A nanobody against hypoxanthine-guanine phosphoribosyltransferase

The starting design was a nanobody that sat against the hypoxanthine-guanine phosphoribosyltransferase of Candidatus Hepatoplasma crinochetorum, with CDR3 across a helix and a strand and CDR2 against the neighboring loops. All structures and effects on binding described here were computed, and none has been tested experimentally.

Target sequence: MGTENNYLLKTIKTDQEINKAVSNLAKILNNRFNNEKVVFIIIMKGGLYLGLDLARKCKFDIAFDFIYSNSYYLNKKLNKPKITYKKTIDLKNENIIIIDDLIDSGETIFKIIKILKKQKPLSISVIALYNKRRNNEFLKDIKKYICFSEIPPGFLLGYGLDYDEKYRNLNYLGIIKSNNIKE

Starting nanobody: QVQLQESGGGLVQAGGSLRLSCAASGGSLGDYIMAWFRQAPGKAREFAAGITGTGSIIDYEDSVKGRFTISRDNAKNTMYLQMNSLKPEDTAVYYCAAQDASLPYSLDDEEFYTYWGKGTQVTVSS

Computed backbone of the complex, before any changes:
């Protein structure tokens, strides 16, 4: 009985809609960082697709580094997410863009920002597909660029978002309704 | 093209309240991300409050948080800023701004807003 998962998966942002949003955001970044170097800090693994697709549309120099954040366990949010960062690029006086899939409380990104600030970067900004919170106290002083302002409630997957390491490679953003949870 | 008109500004004593309105025409407000920006004399324009098309996301600048409330009434095609416990440092020209909700956004970054009102003066006396 595998059909229940398939019937409840609904596409909410198509490949074309994602491509349009990423292209528009790249235009803004190209104007802002013209002739500058930027370091993309990709929050793994959810931020991978957005980060790479965006970088391929940008016209300024981009270097990459990666931070792993374990914000979920068995599809439930952890109270204290673990952050793994093995620096490969010196961030002193660099423009930094942190790229994640979703902003929830913003606490994890805030902790990452504190870690990165120790290297005295020139600037730090955040990019995400969606911001889930009505108010985001942890990121109030940080420039945020968000691809989509309206997404229906539910469990999101695709375009880097997973369920048990499945569905990350869907080229669209989908939603599973609560009916997928056992009856 | 959406056009924006602010109203409700004026002179008020410190500790008082004002409610600003931003009426939209030429478009449905629900299709737009909206914000209030303010510019004090001799200073750069700064973000005060912002709200997404359905109101699902709201953000405030720290100095107004807890005192100002942004809201929208899409049936009246109007955005509001309720300003309570006003202080002399709130004296500024207040502008409403709008951006197409289908585009990427940054609520507190004026470069992301295409449509702007002409502004309304708020003066808070001691």

Residues are numbered sequentially along each chain, not by an antibody scheme. In CDR3, P104 and F112 lay against the target's helix, while Y105 paired with the backbone of its strand. In CDR2, T54 and S56 hydrogen-bonded to target E150. Each trial modified the best design so far, the working design, and was compared with it.

The first trial was Y105F/F112D, in CDR3. Y105 had made a backbone hydrogen bond with target I146 and packed against I146 and S149, while F112 rested on target I28 and Y145. The pair was predicted to weaken binding greatly, and no reliable pose emerged. Placing a carboxylate against a nonpolar patch may have been costly, but the lost tyrosine hydroxyl could also have mattered.

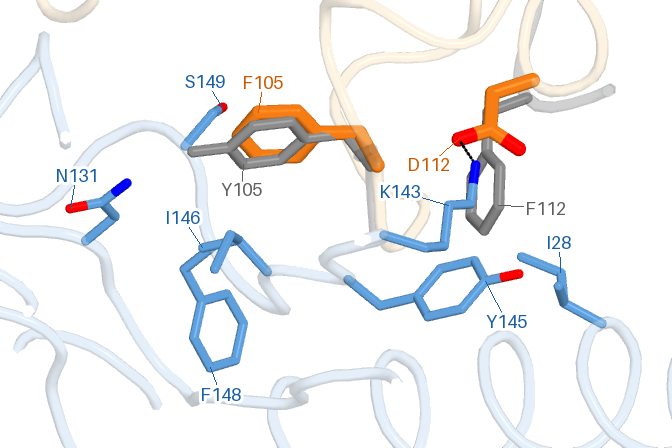
Y105F/F112D near target I28, Y145, I146 and S149, with old side chains in gray, new ones in orange and target residues in blue. Here and below, any dashes link polar atoms that lie close in one sampled model; the description keeps to bonds found in a majority of the models.

Trial 2 made the substitution E111D, shortening a CDR3 glutamate that had no consistent contact with the target. The predicted effect was positive, and this became the working design. D111 formed a salt bridge with target R32, and F112 gained packing against target L25. Since the charge was unchanged, the shorter side chain probably held its carboxylate in a better position.

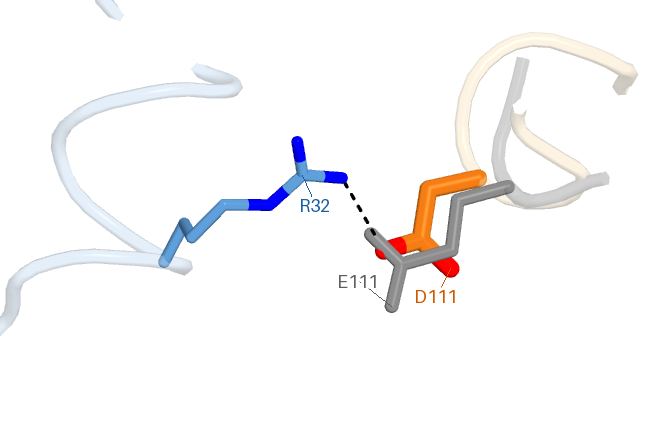
E111D beside target R32.

Trial 3 combined I57D in CDR2 with Y105W. In the working design, I57 lay against target R133 and R134, and Y105 against target I146, F148 and S149. By the model, the variant was far less likely to bind. It could not be placed with confidence, so a crowded tryptophan and the loss of isoleucine packing both remained possible explanations.

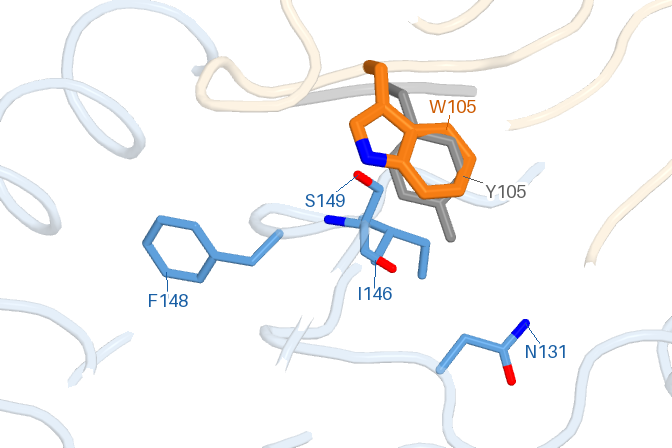
Y105W with target N131, I146, F148 and S149.

Next came S56E/L103V. S56 in CDR2 only grazed target R134, S149 and E150, whereas L103 in CDR3 leaned on helix residues K20 and N24. The predicted effect was strongly negative, with no dependable pose. Glutamate might have been repelled by target E150, or valine might have been too short to reach the helix.

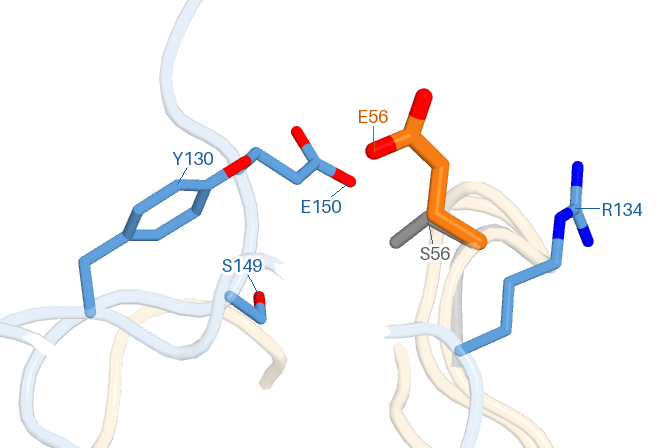
S56E among target Y130, R134, S149 and E150.

Trial 5, P104I, replaced the CDR3 proline nestled among target A21, N24, L25 and C147. This substitution alone was predicted to weaken binding severely, and the model found no convincing placement. Isoleucine is also nonpolar, so the proline's compact shape or its restraint on the backbone probably mattered.

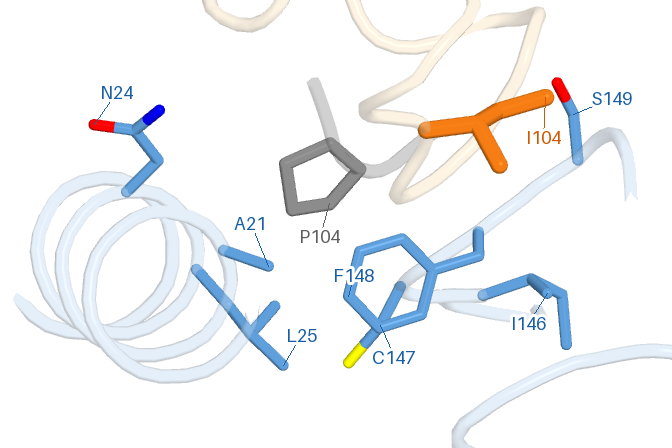
P104I with target A21, N24, L25 and C147.

In trial 6, D108G/F112Y changed a CDR3 aspartate that formed a salt bridge with target K143 and the phenylalanine lying on target L25, I28 and Y145. The result was much less likely to bind, by the model. Neither new residue kept a stable contact, and D111 lost its bridge to target R32. New contacts elsewhere, including D109 against target K143 and S56 with target E150, apparently did not compensate. Glycine may have loosened the loop, or the added hydroxyl may have suited the nonpolar patch poorly.

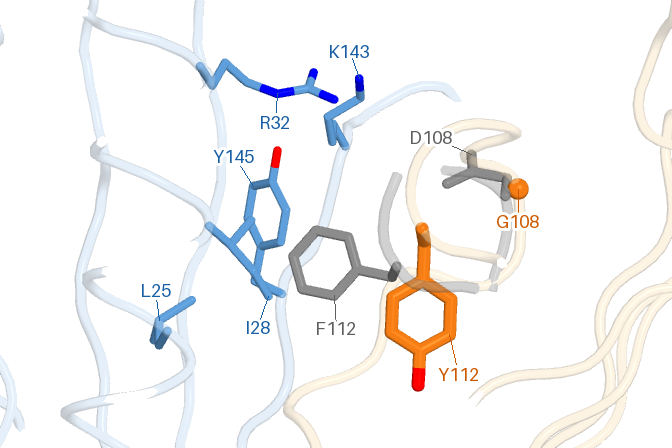
D108G/F112Y near target L25, I28, R32, K143 and Y145.

Trial 7 paired G55N with D108Y. The backbone of G55, in CDR2, had hydrogen-bonded to target R134, and D108 had its bridge to target K143. Predicted binding weakened sharply, and the pose became uncertain. Tyrosine could not supply the charge for that bridge, and asparagine may have strained a turn suited to glycine, but their effects were not separated.

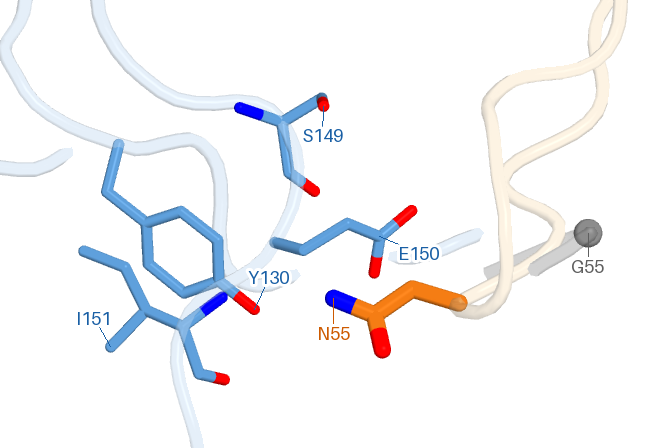
G55N laid onto the earlier design's pose, near target Y130, S149, E150 and I151.

Trial 8, D109R, reversed the charge of a CDR3 residue that formed a salt bridge with target R32 in the working design. The model made binding far less likely and offered no trustworthy pose. A plausible reason was repulsion, since the arginine would have faced a basic area containing target R32 and K143.

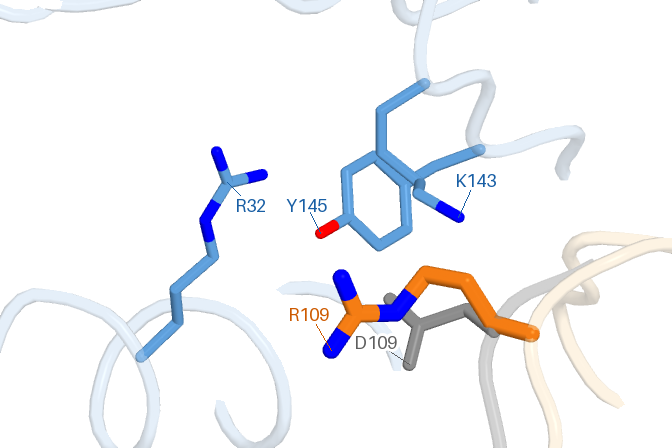
D109R with target R32, K143 and Y145.

D111Y, in trial 9, replaced the other aspartate paired with target R32. Its predicted effect was negative. The tyrosine made no lasting contact with the target. Taken with the original glutamate, this suggested that the position needed both a negative charge and the right length to engage the arginine.

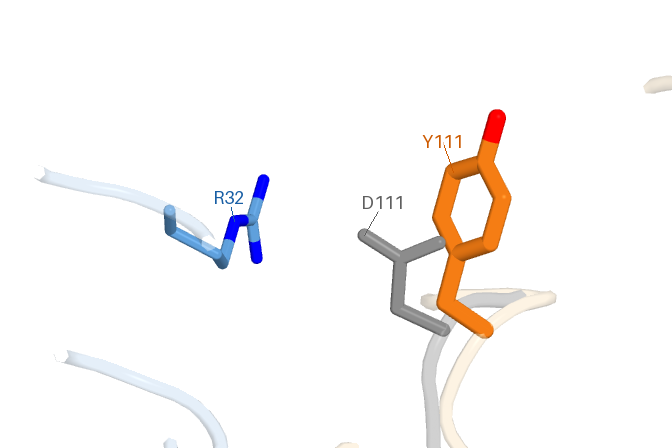
D111Y beside target R32.

Trial 10 was G53V/Y105H. G53 in CDR2 just brushed target E150, while Y105 lay along target I146, F148 and S149. Together the substitutions were predicted to weaken binding greatly, leaving no clear pose. Valine may have crowded CDR2, or the smaller, more polar histidine may have packed less well than tyrosine.

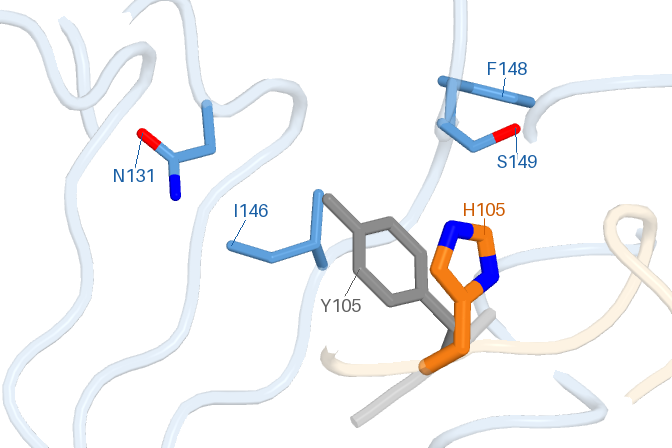
Y105H with target N131, I146, F148 and S149.

In trial 11, S56G removed the serine side chain at the fringe of target R134, S149 and E150. Predicted binding was essentially unchanged, and the working design kept its serine. Glycine still skimmed R134, while I57 gained packing on target N131 and framework D62 formed a salt bridge with target K140. The serine seemed to contribute little in this setting, although those gains could have masked a small loss.

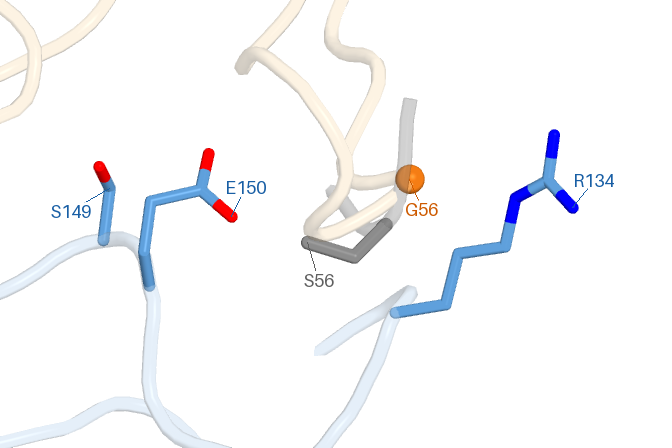
S56G near target R134, S149 and E150.

Trial 12, D108G/D109Y, replaced the aspartates bridging to target K143 and R32, respectively. The predicted effect was heavily negative. G108 had no persistent contact, while Y109 packed on target K143 and hydrogen-bonded to the backbone of I142 and K143. S56 gained a hydrogen bond to target E150, but D111 lost target R32, S106 lost its packing on target Y145, and F112 came away from target L25. The tyrosine's new contacts apparently could not offset this wider disruption of CDR3.

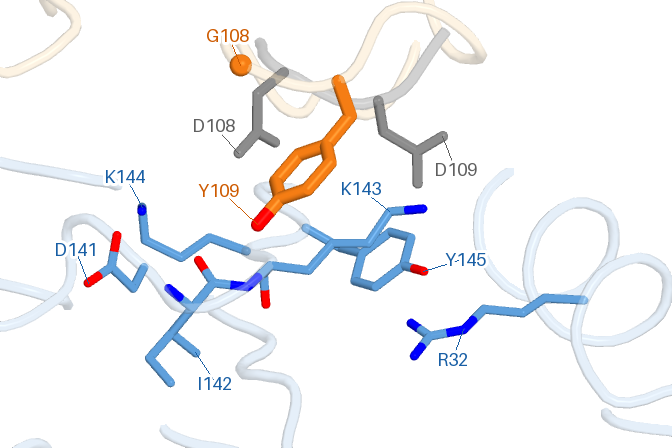
D108G/D109Y with target R32, I142, K143 and Y145.

Trial 13 introduced L103Q/Y105E, at the leucine against target K20 and N24 and the tyrosine against target I146, F148 and S149. This variant was much less likely to bind, by the model, and had no credible pose. Both substitutions traded packing surface for polar groups, which may have been expensive to bury.

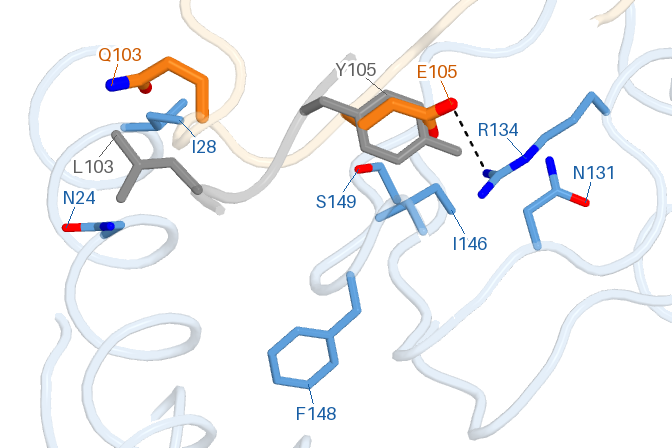
L103Q/Y105E near target N24, I146, F148 and S149.

Trial 14 made I57K/I58F in CDR2, where I57 rested on target R133 and R134, and I58 on R134. The pair was predicted to strengthen binding greatly and was carried into the working design. K57 hydrogen-bonded to target Y130 and to the backbone of N131 and S149, while still packing on R133. F58 lay against R134. S56 gained hydrogen bonds with target R134 and E150, and D109 packed on target Y145. Lysine probably reached acceptors that isoleucine could not use, and an aromatic ring suits an arginine neighbor, but neither substitution was tried alone.

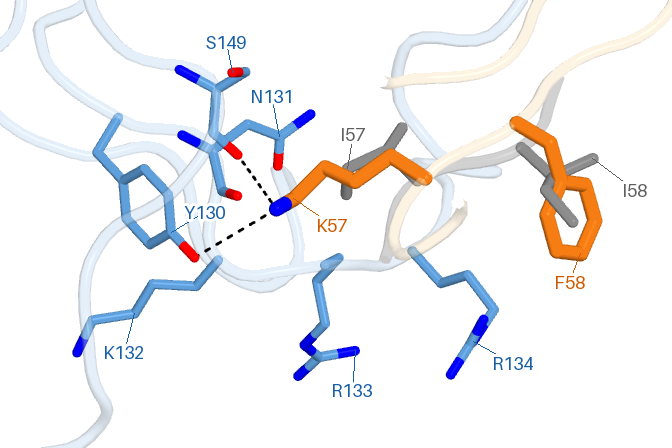
I57K/I58F among target Y130, N131, R133, R134 and S149.

Trial 15 was S102H/F112W, in CDR3. S102 had only a glancing contact with target K20, and F112 covered target L25, I28 and Y145. The predicted effect was strongly negative, and no pose was well supported. Both replacements were larger, so either might have crowded the helix.

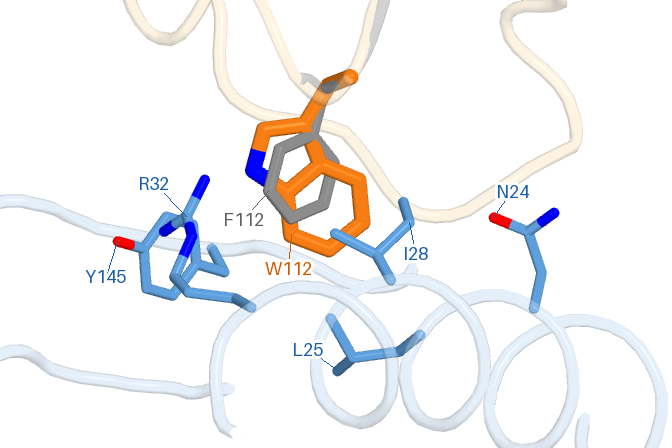
F112W laid onto the earlier design's pose, with target L25, I28, R32 and Y145.

The best design overall came from trial 14 and carried I57K/I58F/E111D. By the model, it was far more likely to bind than the starting nanobody, although its predicted interface was only moderately confident.

Final nanobody: QVQLQESGGGLVQAGGSLRLSCAASGGSLGDYIMAWFRQAPGKAREFAAGITGTGSKFDYEDSVKGRFTISRDNAKNTMYLQMNSLKPEDTAVYYCAAQDASLPYSLDDEDFYTYWGKGTQVTVSS

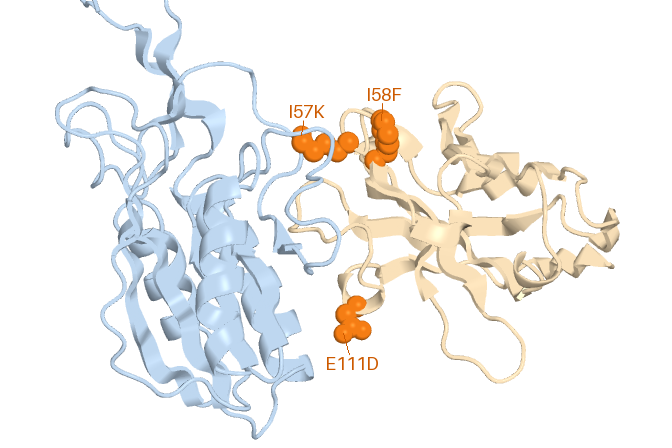
The whole final complex, with the target in pale blue, the nanobody in pale orange and side chains that differ from the start as orange spheres.

For this target, the predictions favor a closely fitted CDR3, with proline at 104 against the helix, tyrosine at 105 along the strand, and leucine at 103 and phenylalanine at 112 for packing. Of these, only the proline was changed alone, so support for the others is less direct. The predictions also favor aspartates at binder positions 109 and 111 facing target R32, and more tentatively at 108 near target K143. In CDR2, they favor lysine at 57 with phenylalanine at 58 against the target loop from Y130 to R134, while T54 and S56 hydrogen-bond to target E150. Position 56 tolerated glycine before that pair was introduced. The changes to avoid, by the model, are reversing or removing the CDR3 negative charges, replacing the proline with a branched side chain, and probably altering the size or polarity of the packing residues around it.